Client: How does this nanobody sit on its target, an ACT domain-containing protein from Azospirillum?

Target: MSTLLNTVSTAATPMSAPDARPTAPGRQVAFSLLADADPGTLPRILELVAKRGHVPLSLRSDCIGDSLAIEMKVGDLPQAETDHICRCLSQIPMVARVTVTDVTADSAALLAAAE

Starting nanobody: EVQLVESGGGLVQPGGSLRLSCAASGRSISNYVLAWYRQAPGKGRELVAGIPGFFLTAYADSVKGRFTISRDNAKNTLYLQMNSLRPEDTAVYYCAADEFRNGEIPRLGEPYFDYWGQGTLVTVSS

Here is the predicted structure of the unmutated complex.
């Protein structure tokens, strides 16, 4: 079984950790976070994304009471990388919730939910 | 436990505009995936627009470019601005909320929403 993983990895660009994961051109993902309104919150979130080699296509945050509502969009992001970033963001102590939306096609999540 | 109350429905001529409001109480709307649904006479409910996160929005193809969903967290209220209204927009409009769960992909389908308003009627007629 492990030999299949080696075969697959030869077909893709090299990955940093077992991740010879290809890019997903055109796939856009929005990460929505509810976190503590702490001065270190945004820098810590952005550092995590930067360590993975990504520049957000957009970033917005608003204070809501004692919390920050944060939403950032990342392009060309494959599912496996999305899952990894989501998991890492969820482990930041200041972050209470992380959700992920595929926003590649306008209304893609909306259309899927309606069916 | 959030409670949702819609308002702003009424009779409007084709080409007109209305703004619907959905006042929330009990909990902050920041905890919820939010959506507007509508139900025309004799038909099932259909999704009109949603906010799966905080700022990004999604729209049914039939309303894109004409309707705008928004939220005001300070007023704990969800809005639907409806422009260029057509007779086929006639329906009872409902706001809906589903709690965010950490690490999950938000879903905008009718079965996933636990909290609904009572609805507000919009009639578009000459």
């Amino acid at each position: 079984m492990s030999t299949l993983l080696n075969t697959v990895s030869t077909a893709a660009t090299p990955m940093s950790a077992p991740d010879a994961r290809p890019t997903a051109p055109g796939r856009q993902v929005a990460f929505s976070l509810l976190a503590d309104a702490d001065p270190g919150t945004l820098p810590r979130i952005l550092e995590l994304v930067a360590k993975r080699g990504h520049v957000p296509l957009s970033l917005r945050s608003d204070c809501i009471g004692d919390s920050l509502a944060i939403e950032m969009k990342v392009g060309d992001l494959p599912q496996a990388e999305t899952d990894h970033i989501c998991r890492c963001l969820s482990q930041i102590p200041m972050v209470a919730r992380v959700t992920v939306t595929d926003v590649t096609a306008d209304s893609a999540a909306l259309l899927a939910a309606a069916e | 436990e959030v409670q949702l109350v819609e308002s702003g429905g009424g009779l409007v001529q084709p080409g007109g505009s209305l703004r619907l409001s959905c006042a929330a109480s009990g909990r902050s709307i920041s905890n919820y995936v939010l959506a507007w649904y509508r139900q025309a006479p004799g038909k099932g409910r259909e999704l009109v627009a949603g906010i799966p996160g905080f700022f990004l929005t999604a729209y049914a193809d039939s309303v894109k470019g004409r309707f705008t969903i928004s939220r005001d967290n300070a007023k704990n209220t969800l809005y639907l601005q409806m422009n260029s209204l057509r007779p086929e927009d006639t329906a009872v409009y409902y706001c809906a909320a589903d709690e965010f769960r950490n690490g999950e992909i938000p879903r905008l389908g009718e079965p996933y929403f636990d909290y609904w308003g009572q609805g507000t009627l919009v009639t578009v007629s000459s």

Consultant: Its CDR2 loop lays Phe54 and Phe55 against the target's strands, while CDR3 meets target residues Arg97 to Thr99. Numbering is sequential along each chain. All structures and outcomes here are computed, with no binding measured.

Client: Binder Phe54 touches target Ser32, Leu33, Leu34 and Ala69; Phe55 touches target Arg60, Asp62, Ala69 and Glu71. Is the mutant with phenylalanine 54 to arginine and phenylalanine 55 to tryptophan predicted to bind better?

Consultant: No, predicted far worse, with no reliable placement. Charge and extra bulk may fit this patch poorly.

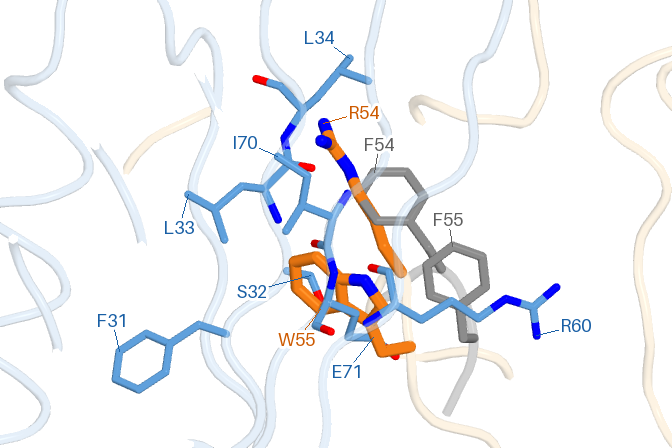
Phenylalanine 54 to arginine and 55 to tryptophan, overlaid on the starting pose near target Leu34 and Glu71, with old side chains gray, new ones orange and target residues blue. Each close-up shows one of several predicted models, with close polar atoms joined by dashes; the text goes by what most predictions agree on, which may be fewer bonds.

Client: Binder Asn102 hydrogen-bonds to target Ser90 and Val98. After phenylalanine 55 to leucine and asparagine 102 to serine, is binding more or less avid?

Consultant: Far less, the prediction suggests. The pose is uncertain, but both smaller side chains may fall short of their partners.

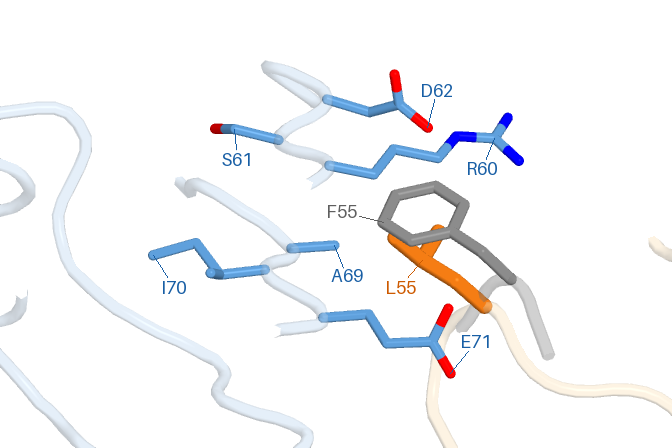
Phenylalanine 55 to leucine, near target Arg60 and Ala69.

Client: Binder Ser28 has no steady contact. Which way does affinity move with serine 28 to methionine and phenylalanine 55 to glutamate?

Consultant: Sharply downward in the model, again without a dependable pose. Target Asp62 and Glu71 may repel glutamate. The start remains the baseline.

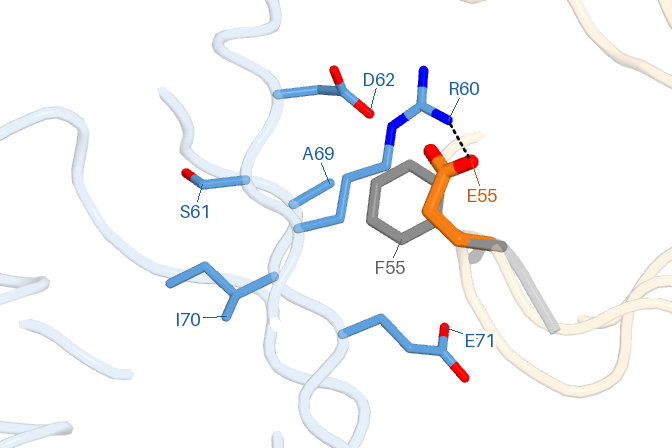
Phenylalanine 55 to glutamate, near target Asp62 and Glu71.

Client: Binder Asp98 lacks a stable partner, and Pro106 rests on target Thr99. Should aspartate 98 to arginine with proline 106 to valine enhance or reduce affinity?

Consultant: They are expected to enhance it greatly, and this becomes the baseline. Binder Val106 and Glu104 gain backbone hydrogen bonds with target Val100. Valine has the amide hydrogen proline lacks, which probably permits strand pairing, though Arg98 could contribute without touching.

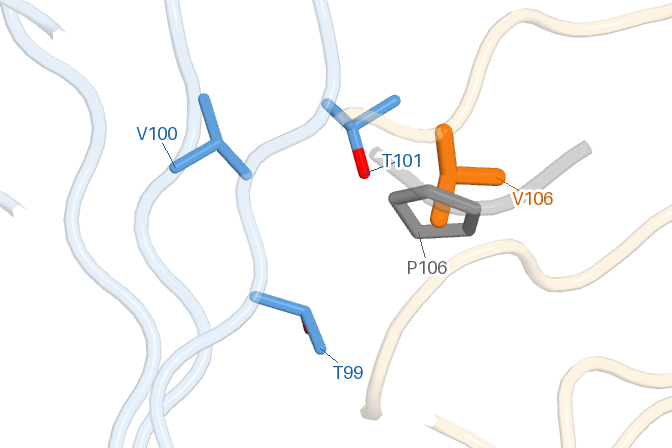
Proline 106 to valine, near target Thr99 and Val100.

Client: Binder Asn31 hydrogen-bonds to target Arg97, while binder Arg107 has no lasting contact. Does asparagine 31 to glutamate with arginine 107 to asparagine weaken or strengthen binding?

Consultant: It weakens predicted binding. Neither new residue engages, and binder Ser30 also loses its bond to target Arg97, so releasing that arginine may be the cost.

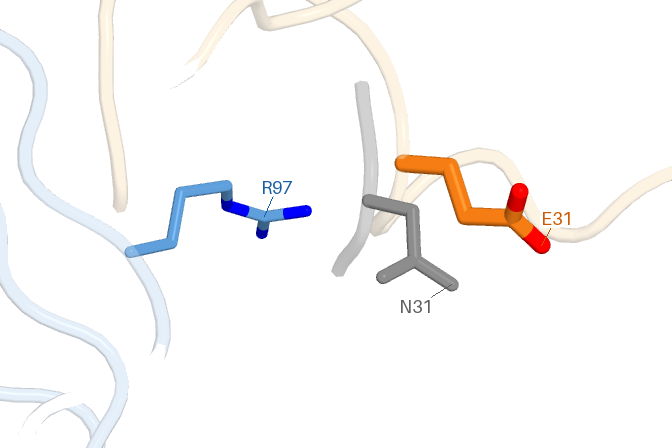
Asparagine 31 to glutamate, near target Arg97.

Client: Binder Ser30 contacts target Ile64 and Arg97, and binder Leu56 contacts target Glu71. Should I worry about serine 30 to tryptophan with leucine 56 to lysine?

Consultant: Yes, binding is predicted to worsen. The tryptophan touches target Leu34 and Ile64, but the lysine lies near target Lys73, suggesting repulsion.

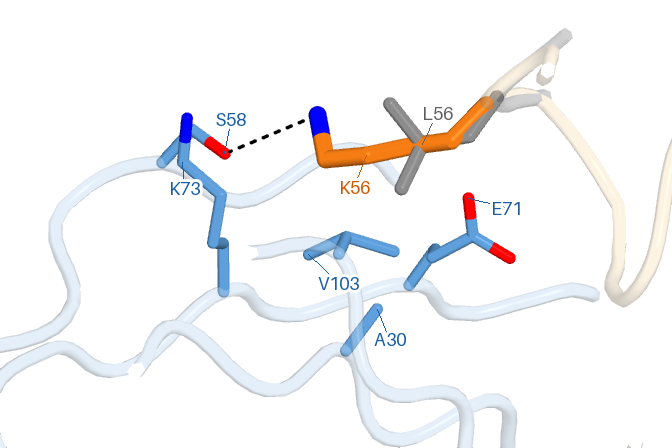
Leucine 56 to lysine, near target Glu71 and Lys73.

Client: Binder Asn31 and Phe100 both meet target Arg97, the latter also Thr99. Is asparagine 31 to tyrosine with phenylalanine 100 to proline the better binder?

Consultant: Yes, predicted better, and both carry forward. The tyrosine leans on target Leu34 and makes a backbone bond to Arg97, the proline keeps both partners, and binder Glu99 forms a salt bridge with target Arg97. The added packing plausibly helps, though neither mutation is isolated.

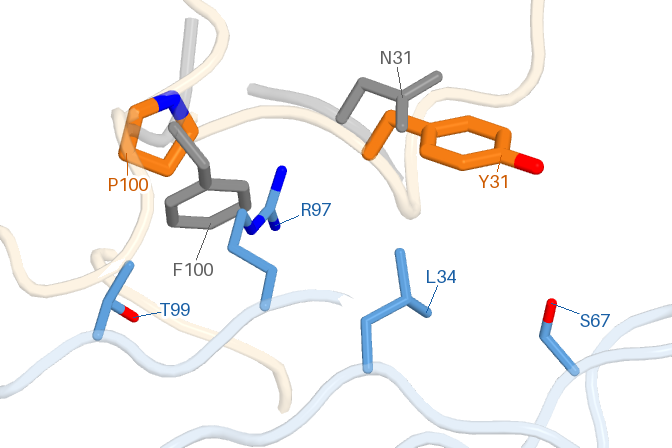
Asparagine 31 to tyrosine and phenylalanine 100 to proline, near target Leu34 and Arg97.

Client: Binder Phe54 still covers target Ser32 to Leu34, and binder Asn102 bonds to target Ser90. After phenylalanine 54 to proline and asparagine 102 to proline, is binding tighter or looser?

Consultant: Much looser, as modelled. Pro54 keeps only target Ala69, Pro102 grazes target Val98, and binder residues 54 to 56 lose their backbone bonds to target Glu71. Proline probably disrupts both loops' hydrogen bonding.

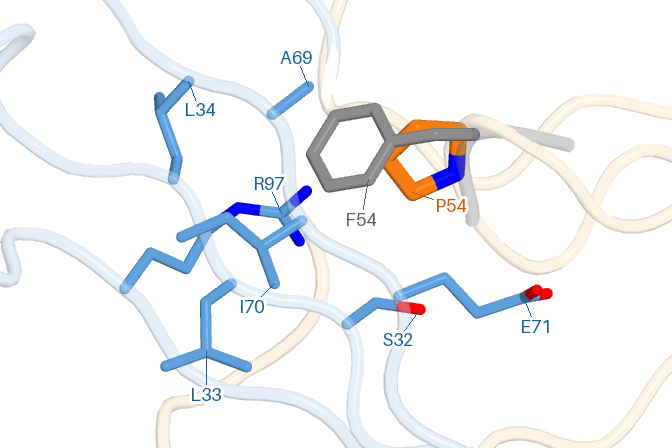
Phenylalanine 54 to proline, near target Ala69 and Glu71.

Client: Binder Val106 contacts target Thr99 and Val100; binder Leu108 pairs backbones with target Leu110. Where does affinity go with valine 106 to serine and leucine 108 to isoleucine?

Consultant: Steeply downward, by prediction. The serine keeps the backbone bond but leaves target Thr99, while the isoleucine shifts to target Thr101 and Leu111. Lost packing or lost pairing could be responsible.

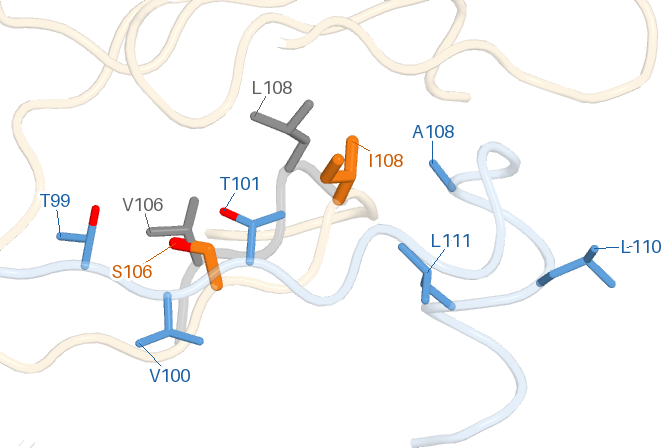
Valine 106 to serine and leucine 108 to isoleucine, near target Thr99 and Leu111.

Client: Given those same baseline contacts, should phenylalanine 54 to valine with leucine 108 to tryptophan enhance or reduce affinity?

Consultant: A large reduction is expected. The valine misses target Leu33 and Leu34, and the tryptophan finds no steady partner. Position 54 seems to need the ring's reach, though either mutation could hurt.

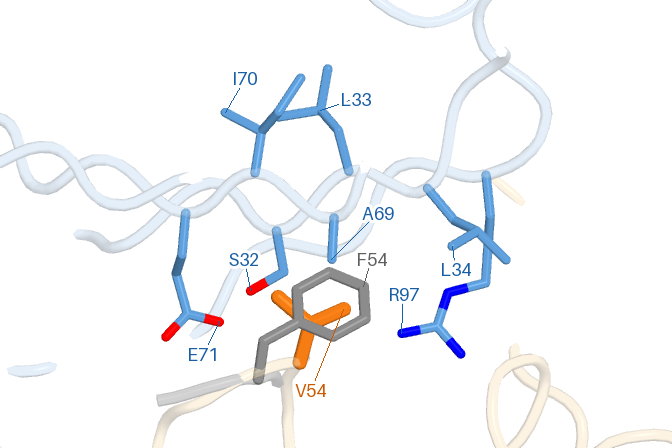
Phenylalanine 54 to valine, near target Leu33 and Leu34.

Client: Binder Leu56 lies against target Glu71 and Lys73, and binder Pro111 has no regular contact. Does leucine 56 to phenylalanine with proline 111 to glutamate weaken or strengthen binding?

Consultant: It strengthens computed binding, giving a new baseline. The ring meets target Val103 and Asp106, while binder Leu47, Ala58 and Tyr59 engage target Ala108. The broader side chain may help settle that segment; binder Glu111 stays unengaged but could act indirectly.

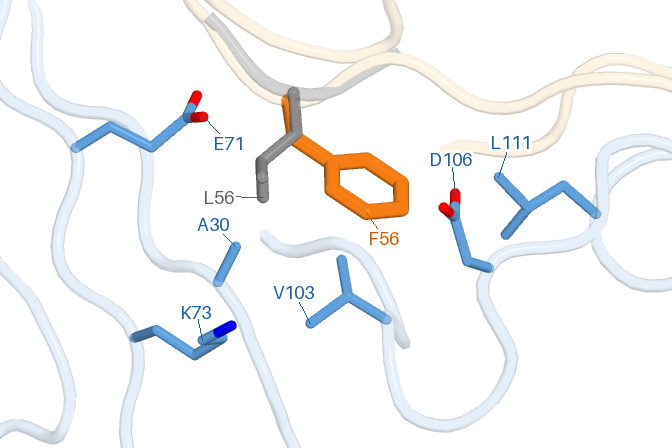
Leucine 56 to phenylalanine, near target Val103 and Asp106.

Client: Next to that ring, binder Thr57 brushes target Asp106. Should I worry about phenylalanine 56 to tyrosine with threonine 57 to valine?

Consultant: No, predicted binding stays about the same, so the baseline stands. The tyrosine adds a hydrogen bond to target Asp106, perhaps merely replacing one with water.

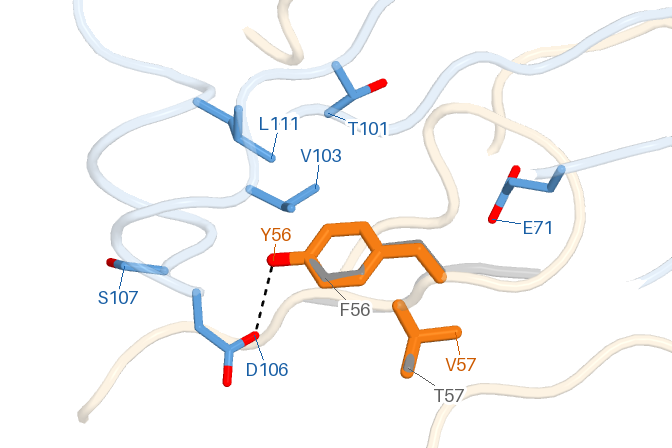
Phenylalanine 56 to tyrosine and threonine 57 to valine, near target Asp106.

Client: Binder Gly103 pairs backbones with target Val98; binder Ile105 skims target Gln79, Asp83 and Val100. Is glycine 103 to glutamate with isoleucine 105 to valine better?

Consultant: No, predicted comparable, and not kept. The glutamate preserves the pairing and reaches target Cys86, Arg87 and Ser90. The contacts don't explain why that brings no gain.

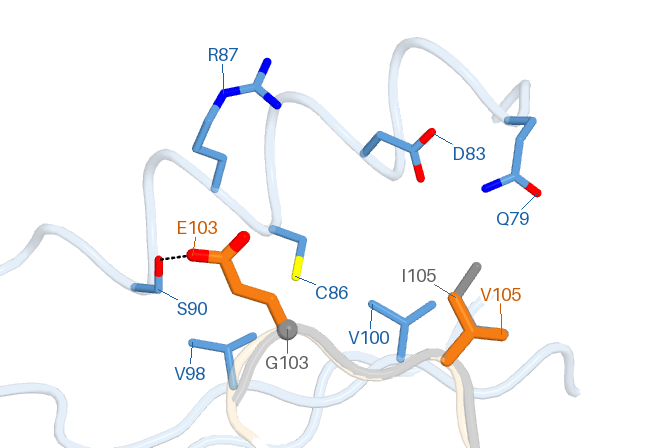
Glycine 103 to glutamate and isoleucine 105 to valine, near target Ser90 and Val100.

Client: Binder Thr57 grazes target Asp106, and binder Ala58 sits on target Ala108. After threonine 57 to histidine and alanine 58 to aspartate, is binding more or less avid?

Consultant: Less, the model suggests. The histidine has no firm contact, the aspartate moves to target Leu110, and binder Leu47 and Tyr59 lose target Ala108. Charge probably suits this nonpolar spot poorly.

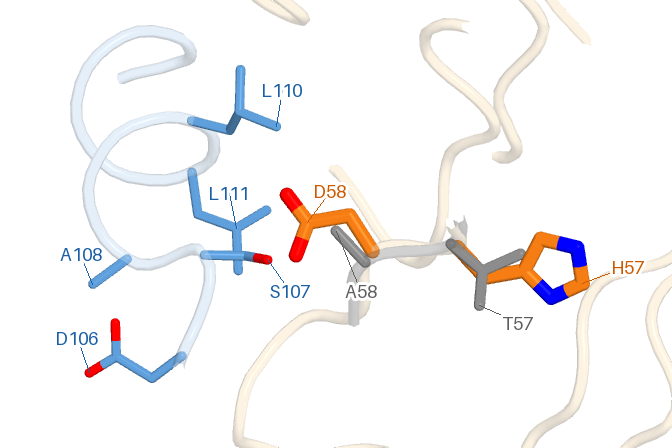
Threonine 57 to histidine and alanine 58 to aspartate, near target Ala108 and Leu110.

Client: Binder Tyr59 pairs backbones with target Ala108, while binder Ile105 makes only glancing contact. Where does affinity move with tyrosine 59 to phenylalanine and isoleucine 105 to asparagine?

Consultant: Essentially nowhere, by prediction, so neither is kept. The pairing and light contacts persist, suggesting neither side chain contributes much.

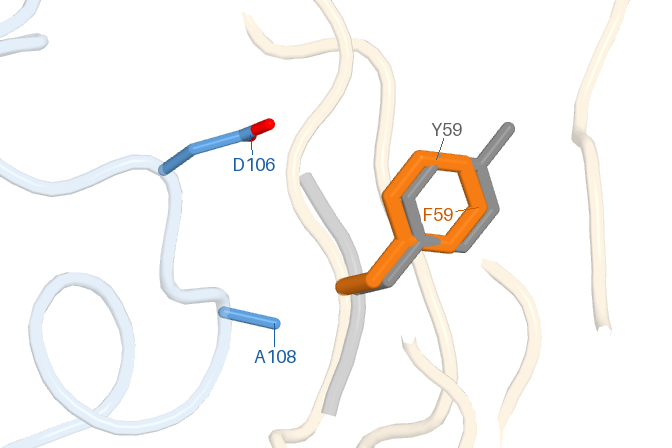
Tyrosine 59 to phenylalanine, near target Asp106 and Ala108.

Client: Binder Gly53 just reaches target Ser32 and Glu71, and binder Gly103 bonds to target Val98. Should glycine 53 to tyrosine with glycine 103 to valine enhance or reduce affinity?

Consultant: They are expected to reduce it greatly. The tyrosine presses on target Ser32, and the valine loses the backbone bond. Since position 103 tolerates glutamate, valine's branching or crowding at 53 may be responsible.

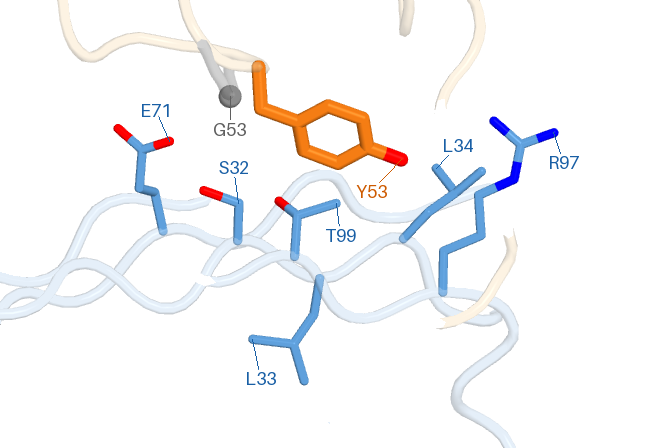
Glycine 53 to tyrosine, near target Ser32 and Glu71.

Client: Which mutant ranks highest overall?

Consultant: The one carrying Tyr31, Phe56, Arg98, Pro100, Val106 and Glu111, predicted to bind far better than the start.

Its sequence: EVQLVESGGGLVQPGGSLRLSCAASGRSISYYVLAWYRQAPGKGRELVAGIPGFFFTAYADSVKGRFTISRDNAKNTLYLQMNSLRPEDTAVYYCAAREPRNGEIVRLGEEYFDYWGQGTLVTVSS

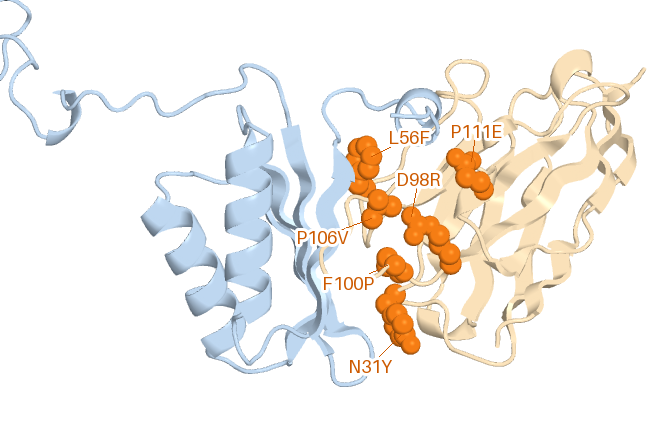
The final complex, with the target pale blue, the binder pale orange and changed side chains as orange spheres.

Client: What does this target want from a binder?

Consultant: In CDR2, the predictions favor phenylalanines at 54 and 55 and an aromatic ring at 56, with backbone bonds to target Glu71 and small residues at binder positions 53 and 58. In CDR3, they favor backbone pairing with target Val98 and Val100, supported by binder Asn102's hydrogen bonds and a nonpolar valine at 106. In CDR1, they favor Tyr31 against target Leu34.

They disfavor proline where the backbone must donate a hydrogen bond, smaller replacements for the two central rings, and charges beside like charges on the target. Because mutations come in pairs, each single-position preference remains an inference.